The binder covers a patch of the chemotaxis protein CheX from Eubacteriales where helices present hydrophobic side chains, bordered by acidic residues and a short loop.

Target sequence: MANALTEQEFLSISDQALRKITHHMGLVRLFSQQSESSEDMCTVYTTFEGDYQGSLILCMDTEFLLHLAQQVLDANDVTPQDMEDTAKEFFNVLCGNVSAGLHQSAGLSTRFRIPQFRCGPVAPVPEPGRVLFYTSCRQEGLQLIHYPLPLLKAL

Starting antibody Fv: VH: EVQLQQSGPGLVKPSQTLSLTCAISGDSVSNRYIRWNWIRQSPSRGLEWLGRTFYFSSWRNDYAVSVKSRITINPDTSKNQFSLQLNSVTPEDTAVYYCARGPGRSFRGGGGSGTDVWGQGTMVTVSS VL: QAVVTQPASVSGSPGQSITISCTGTSSDVGRYLTISWYQQHPGKAPKLIIYEDSKRASGISYRFSGSKSGNTASLTISGLQAEDEANYYCSSRKGGISFGGGTKVTVL

Predicted structure:
Amino acid sequence: MANALTEQEFLSISDQALRKITHHMGLVRLFSQQSESSEDMCTVYTTFEGDYQGSLILCMDTEFLLHLAQQVLDANDVTPQDMEDTAKEFFNVLCGNVSAGLHQSAGLSTRFRIPQFRCGPVAPVPEPGRVLFYTSCRQEGLQLIHYPLPLLKAL
Amino acid sequence: EVQLQQSGPGLVKPSQTLSLTCAISGDSVSNRYIRWNWIRQSPSRGLEWLGRTFYFSSWRNDYAVSVKSRITINPDTSKNQFSLQLNSVTPEDTAVYYCARGPGRSFRGGGGSGTDVWGQGTMVTVSS
Amino acid sequence: QAVVTQPASVSGSPGQSITISCTGTSSDVGRYLTISWYQQHPGKAPKLIIYEDSKRASGISYRFSGSKSGNTASLTISGLQAEDEANYYCSSRKGGISFGGGTKVTVL
């Protein structure tokens, strides 16, 4: 991504996609609000390739991801593997919507790498990343981080 | 169009195993967005969910507490079916048994929280 | 565990509107859980009519509407017709499916 307009477009598309997906669930509302950092986070991320070569990182409060997995599986007893697979599916759909939005608004043909997942404190990304902050109705924090270059190593 | 076709015997003796099969057309038993349920109905208990099978990250089976010790639900991907086995039956297990398709919550299709397709029902009588 | 309750019966005259309530025994129904509604005619399998509190299933008449306020969901049938005479069940999902006891609708 080479200029500020394209970067703003990517952020807008990513925000719209995140809100659309959570609205489809009918059970998760996100508010644009900065939350406090947490050591108890899960992160899922990828790099787009093709006509756009930036990266998207979603950090979620572990409690948010736990609740999301419970709703997807309709069960209280979810495993760490269930949470990881939920996060990857959520992010895969998010990235698919971003890719479609880049094509519709800018004519860019893109694909993305297989999403990667980790838990733990939010890993630093090289500057200049842009961050959108969200809070759920349960005060669970999310961060959507845009990095305008490929991620060259695992976070 | 998705359809569910049930098969299995309608009369079972006490202490034996009730065994039913649900054949799926128009969908796959391994569809990760779908939950495959068994539900029964009797005058005394009304509609009662027994359990489900589905594939998400792996095959998962969830059973109602009331029957968990006696129930098994198995997918059969080669025949595109799923089955119900209920062991050690008593007359209290006499009911109409239904298989039912229910979309799970998904990030593509919203909440999807109804059982939208039902089998025709199988009346099972447990009698000596 | 979410359990829902329904009235045993409701009646109305042709052309009238009726409402069937479905009340959760815990606050989860009003907070996280969604309600579905089913219609069942004698000798038939249940048929999904409303899901996610208010969404109509495919092919269901606009005379059927669903809503939820607080911990109580409602199914409203407007323009009541003879064929609406059936049993109606609500359900919620919490680790499985929990059905209400059913409401017999009589068209007078």

Binder residues carry H: (heavy) or L: (light), numbered sequentially along each chain; target residues have no prefix. All structures and outcomes here come from computer models, not measurements. Each mutant is built from and compared with the incumbent, the best design so far.

## Mutant 1

Q: What do H:p.Phe107Ser and L:p.Arg93Lys do?

A: They are predicted to impair binding severely, and no reliable pose emerges. In CDR-H3, H:Phe107 nestles among Ile21, Met25, Leu68, Val72, Phe90 and Val93, a space serine probably cannot fill. Lysine keeps the charge that pairs L:Arg93 with Asp74, though its effect is not isolated.

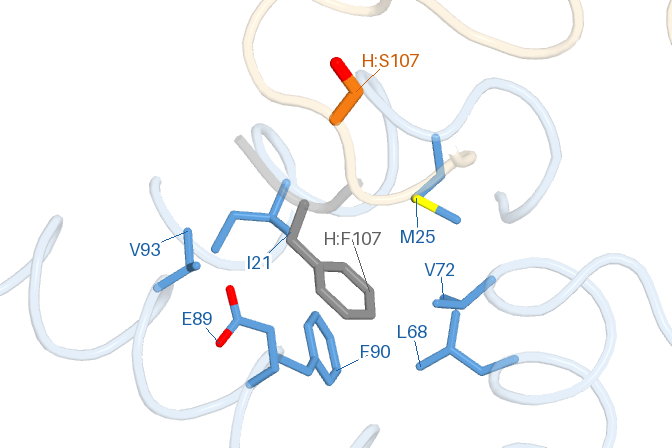
H:p.Phe107Ser overlaid on the earlier pose near Val72 and Phe90, with the old side chain gray, the new orange and target residues blue. These views use one predicted model apiece and draw its polar contacts as dashes; the text counts only contacts that most of the models share.

## Mutant 2

Q: How about H:p.Arg32Lys with L:p.Gly95Asn?

A: This pair is predicted to bind better and becomes the incumbent. H:Lys32 preserves the CDR-H1 salt bridge to Glu89, and L:Asn95 in CDR-L3 retains a backbone hydrogen bond to Asp74. That aspartate gains contacts from H:Arg52 and the L:Gly96 backbone, which may explain the improvement.

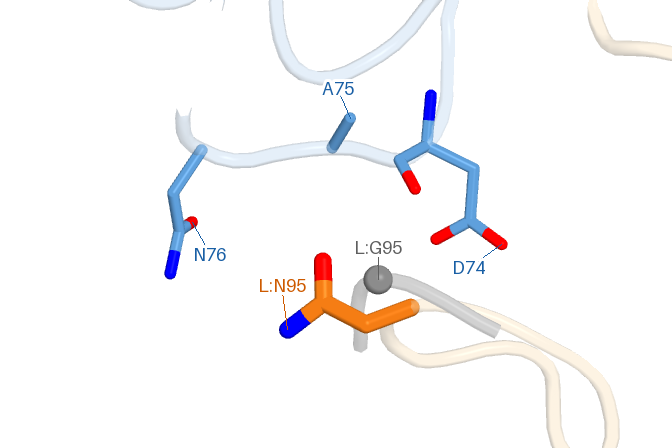
L:p.Gly95Asn beside Asp74, Ala75 and Asn76.

## Mutant 3

Q: What follows from H:p.Phe56Tyr and H:p.Gly110Asn?

A: Predicted binding is much worse, with no dependable pose. H:Phe56 in CDR-H2 rests against Val72, Leu73 and Asp85, where a hydroxyl may fit poorly. Alternatively, asparagine could distort the H:Gly110 backbone, which hydrogen-bonds to His24.

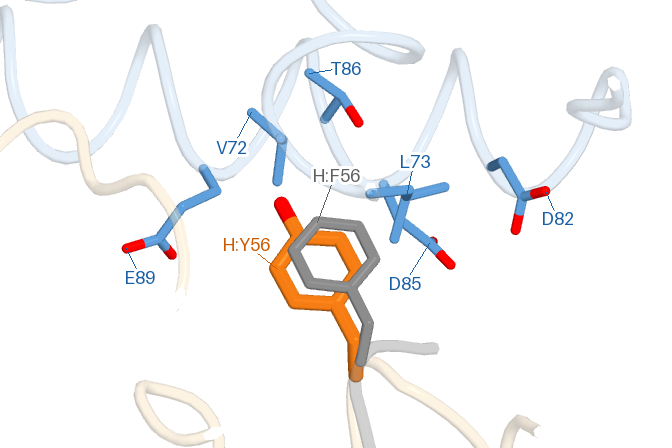
H:p.Phe56Tyr near Val72, Leu73 and Asp85.

## Mutant 4

Q: What happens with H:p.Arg105Asp and H:p.Gly110Tyr?

A: The mutant is predicted to bind far worse and cannot be placed with confidence. H:Arg105 hydrogen-bonds to Gln71 and the Met25 backbone, a role aspartate is ill-equipped to fill. Tyrosine may also crowd CDR-H3 where glycine sat.

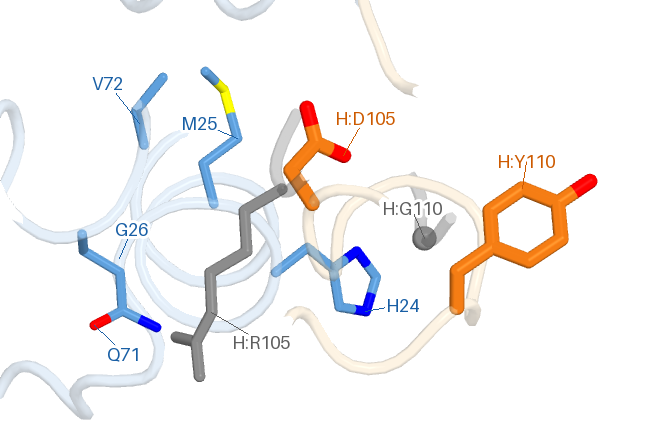
H:p.Arg105Asp and H:p.Gly110Tyr near His24, Met25 and Gln71.

## Mutant 5

Q: How do H:p.Phe107His and H:p.Arg108Lys fare?

A: Together they are predicted to impair binding greatly, leaving the pose uncertain. Histidine offers a ring, but a smaller, polar one that probably suits the hydrophobic patch poorly. Lysine might also alter the contacts H:Arg108 makes with Glu89 and Val93.

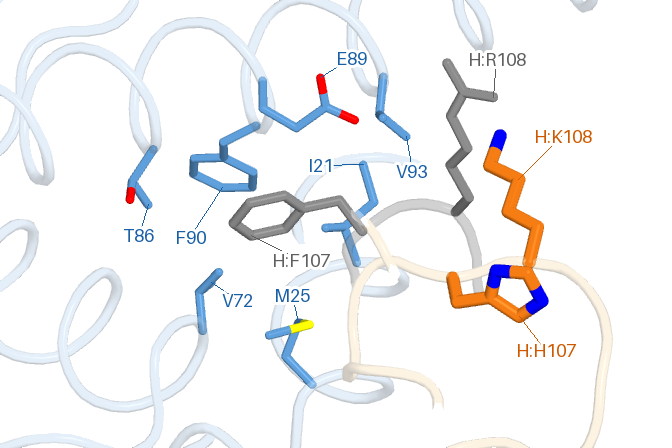
H:p.Phe107His and H:p.Arg108Lys overlaid on the earlier pose near Glu89, Phe90 and Val93.

## Mutant 6

Q: What about H:p.Arg105Pro with L:p.Leu33Asp?

A: These changes are predicted to improve binding, and both carry forward. H:Pro105 trades arginine's hydrogen bonds for contact with Val72 and may stiffen CDR-H3. Position L:33 makes no lasting contact before or after.

Elsewhere, H:Arg60 gains salt bridges to Asp82 and Asp85, and H:Phe56 reaches Glu89. H:Tyr33 loses its bond to Glu89, and H:Arg52 keeps only its Asp74 salt bridge. Neither change can claim the gain alone.

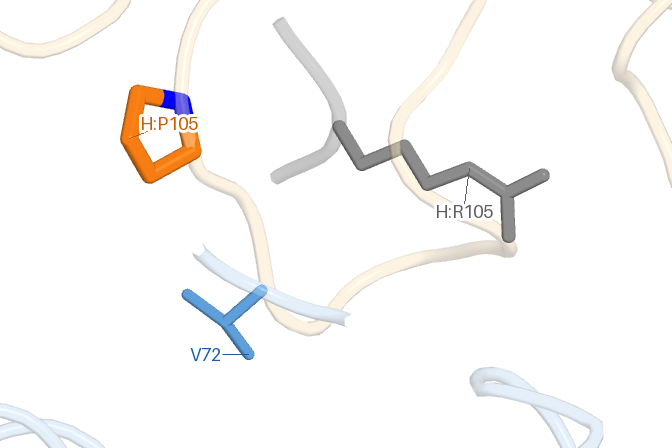
H:p.Arg105Pro beside Val72, with the old binder overlaid on the new pose.

## Mutant 7

Q: What comes of H:p.Gly109Ala and L:p.Arg93Ile?

A: Predicted binding is essentially unchanged, so the incumbent stays. L:Ile93 merely grazes Asp74, losing the salt bridge, and H:Ala109 gives up glycine's faint contacts. H:Phe107 also loses some packing. New hydrogen bonds from H:Arg52 to Asp74 and H:Ser106 to Glu89 may compensate.

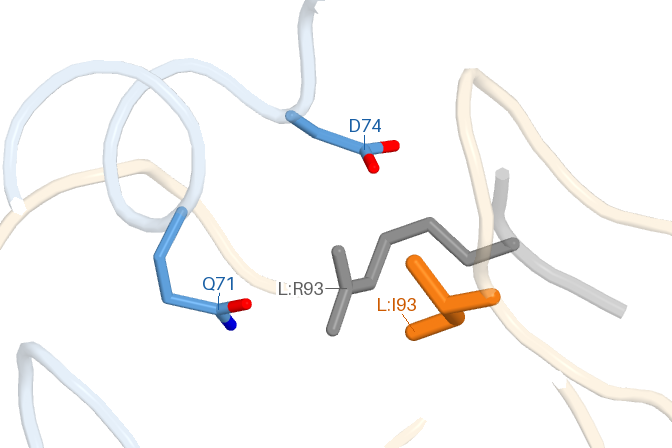
L:p.Arg93Ile near Gln71 and Asp74.

## Mutant 8

Q: How does H:p.Phe56His with H:p.Pro105Leu compare?

A: It is predicted to bind much worse, and its placement is unresolved. Both original residues touch Val72. Histidine brings polarity to that contact, while leucine adds bulk and removes proline's backbone constraint; either could be responsible.

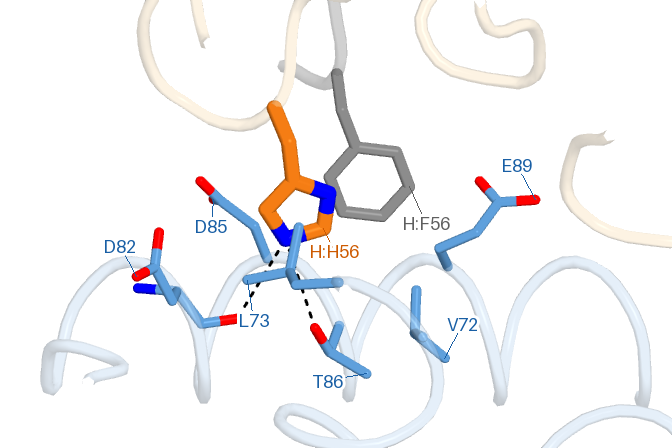
H:p.Phe56His near Val72, Leu73 and Thr86.

## Mutant 9

Q: What is the effect of H:p.Phe107Leu and L:p.Gly96Lys?

A: The pair is predicted to impair binding sharply. H:Leu107 shifts toward Ile21 and His24, abandoning Leu68, Val72, Thr86, Glu89 and Phe90, so hydrophobicity alone may be insufficient here. L:Lys96 still bonds to Asp74, but L:Asn95 loses its bond and L:Arg93 its packing there.

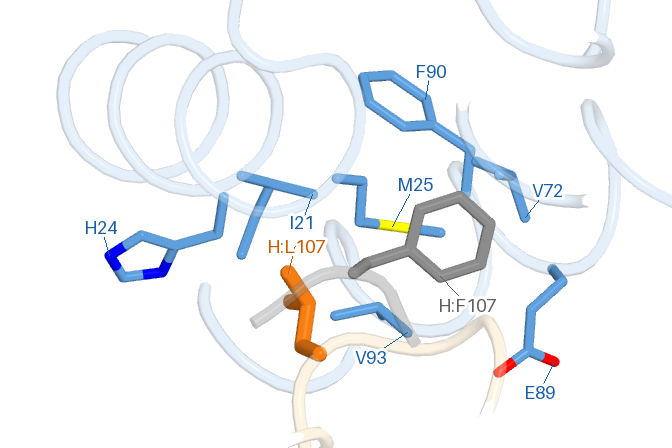
H:p.Phe107Leu among Ile21, His24, Met25 and Val93.

## Mutant 10

Q: And H:p.Arg52Tyr together with H:p.Phe107Tyr?

A: Far worse binding is predicted, without a trustworthy pose. Tyrosine cannot reproduce the salt bridge from H:Arg52 in CDR-H2 to Asp74. At H:107, it may push a hydroxyl into hydrophobic surroundings.

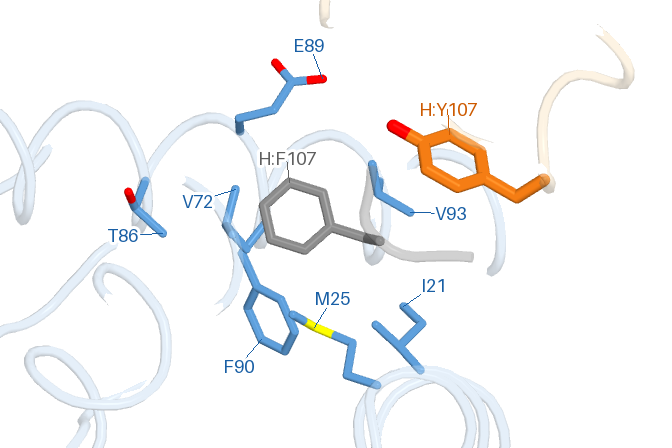
H:p.Phe107Tyr overlaid on the earlier pose near Val72, Phe90 and Val93.

## Mutant 11

Q: Where do H:p.Arg52Gln and L:p.Gly96Asp lead?

A: They are predicted to impair binding heavily, and the model settles on no clear arrangement. Both positions contact Asp74. Removing a positive partner while adding a negative neighbor plausibly turns attraction into repulsion.

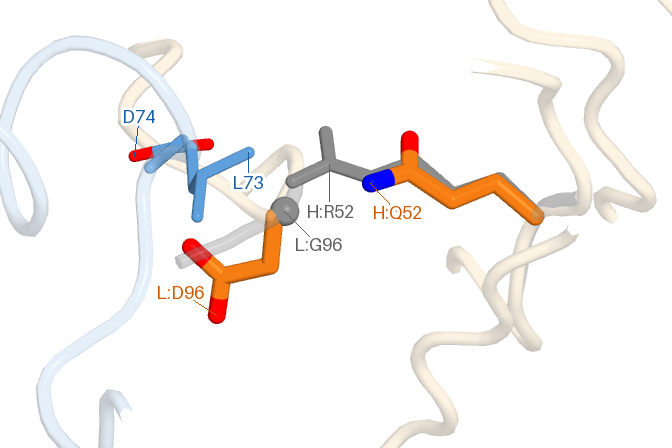
H:p.Arg52Gln and L:p.Gly96Asp overlaid on the earlier pose near Leu73 and Asp74.

## Mutant 12

Q: What does H:p.Ser58Arg do?

A: It is predicted to bind better, making it the new incumbent. Serine at this CDR-H2 position has no persistent contact, whereas the long, positive arginine forms salt bridges with Asp82 and Asp85. H:Phe56 loses touch with Asp85, but the new charge pairs apparently outweigh that. Here the credit belongs to a single change.

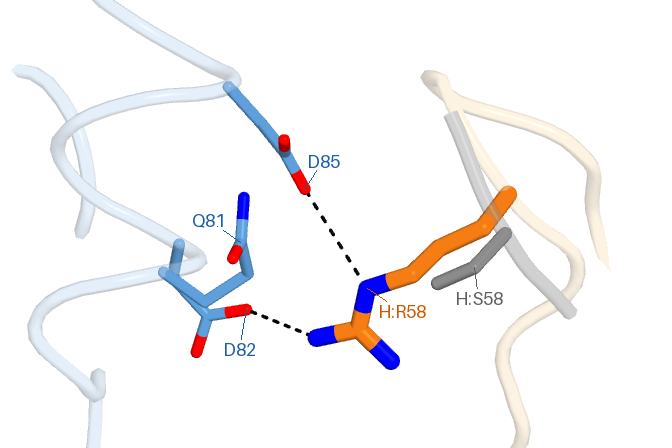
H:p.Ser58Arg near Gln81, Asp82 and Asp85.

## Mutant 13

Q: What results from L:p.Asn95Leu and L:p.Gly96Ala?

A: This mutant is predicted to bind far worse. Both backbone hydrogen bonds to Asp74 disappear, along with the Ala75 contact, and H:Arg35 replaces H:Arg52 as a salt-bridge partner of Asp74. Asparagine and glycine readily adopt unusual backbone angles, so the replacements may reshape this turn.

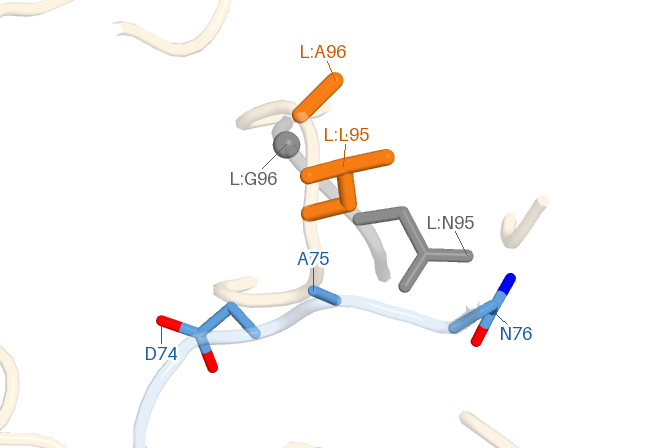
L:p.Asn95Leu and L:p.Gly96Ala near Asp74, Ala75 and Asn76.

## Mutant 14

Q: How do H:p.Arg108Glu and L:p.Lys94Arg perform?

A: Predicted binding stays about level, and neither change is kept. In the incumbent, H:Arg108 sits near the similarly charged Lys20; glutamate removes that pairing, touches Val93 and hydrogen-bonds to Asn97. L:Arg94, like the lysine, only brushes the target. Losing the L:Arg93–Asp74 salt bridge and the L:Asn95–Ala75 contact may offset any benefit.

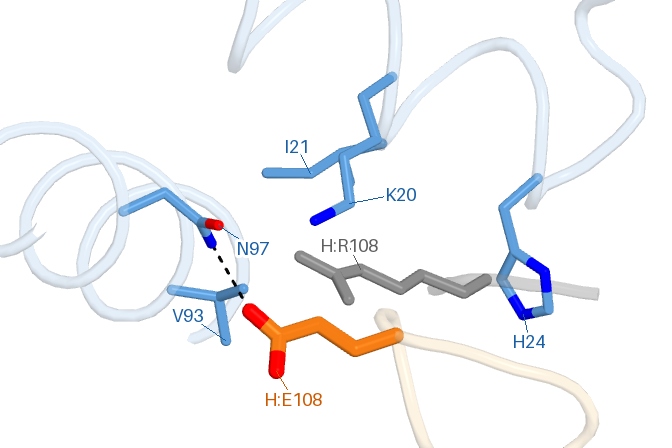
H:p.Arg108Glu near Lys20, Val93 and Asn97.

## Mutant 15

Q: What happens with H:p.Phe56Asn and L:p.Asn95Asp?

A: Much worse binding is predicted, and no convincing pose is found. Small, polar asparagine probably cannot replace the ring lying across Val72, Leu73, Thr86 and Glu89. L:Asp95 also puts a negative charge next to Asp74.

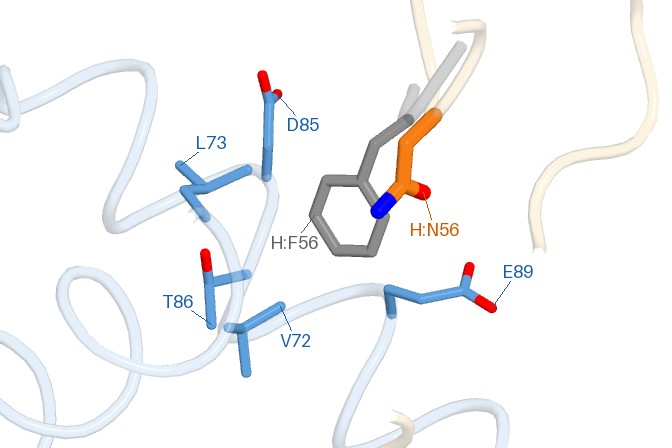
H:p.Phe56Asn overlaid on the earlier pose near Val72, Leu73 and Thr86.

## Mutant 16

Q: What about H:p.Ser57Asn with L:p.Asn95Lys?

A: They are predicted to impair binding substantially. The local contacts hardly explain it: H:Asn57 adds a hydrogen bond to the Asp85 backbone, and L:Lys95 keeps the Asp74 bond, losing only Ala75. Farther away, H:Phe107 loses Val72, Glu89 and Phe90, which may be the larger cost.

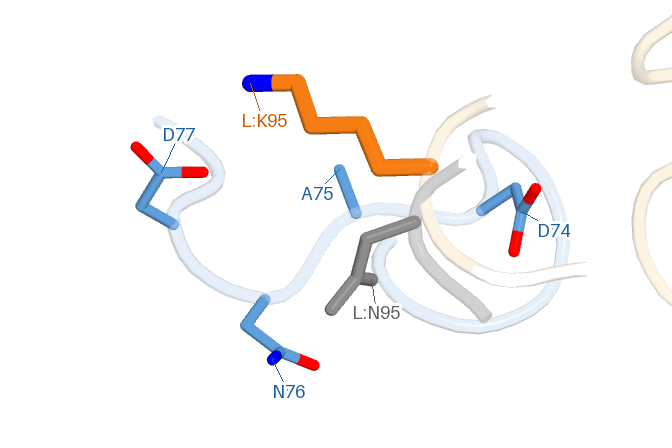
L:p.Asn95Lys near Asp74, Ala75 and Asn76.

## What CheX asks of a binder

The best design is mutant 12, which combines H:p.Arg32Lys, H:p.Ser58Arg, H:p.Arg105Pro, L:p.Leu33Asp and L:p.Gly95Asn. It is predicted to bind far better than the start, with a confidently modelled interface.

Final sequence: VH: EVQLQQSGPGLVKPSQTLSLTCAISGDSVSNKYIRWNWIRQSPSRGLEWLGRTFYFSRWRNDYAVSVKSRITINPDTSKNQFSLQLNSVTPEDTAVYYCARGPGPSFRGGGGSGTDVWGQGTMVTVSS VL: QAVVTQPASVSGSPGQSITISCTGTSSDVGRYDTISWYQQHPGKAPKLIIYEDSKRASGISYRFSGSKSGNTASLTISGLQAEDEANYYCSSRKNGISFGGGTKVTVL

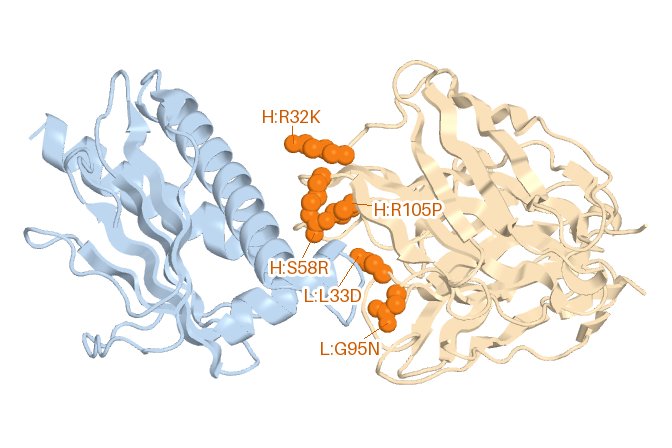
The final complex, with the target pale blue, the binder pale orange and side chains that differ from the start as orange spheres.

The predictions favor two phenylalanines: H:Phe107 against Leu68, Val72, Phe90 and Val93, and H:Phe56 against Val72, Leu73 and Thr86. Every mutant replacing either is predicted to bind far worse, although each carries a second change. H:Pro105 adds a compact contact with Val72.

Around this core, they favor positive side chains facing the target's acids: H:Lys32 at Glu89, H:Arg52 at Asp74, and H:Arg58 and H:Arg60 at Asp82 and Asp85. Asp74 also takes backbone hydrogen bonds from L:Asn95 and L:Gly96, while L:Arg93 and H:Arg108 appear more negotiable.

The predictions argue against smaller or more polar replacements for the phenylalanines, removing the charge at H:52, replacing H:Gly110, and disturbing the light-chain turn or making it acidic beside Asp74.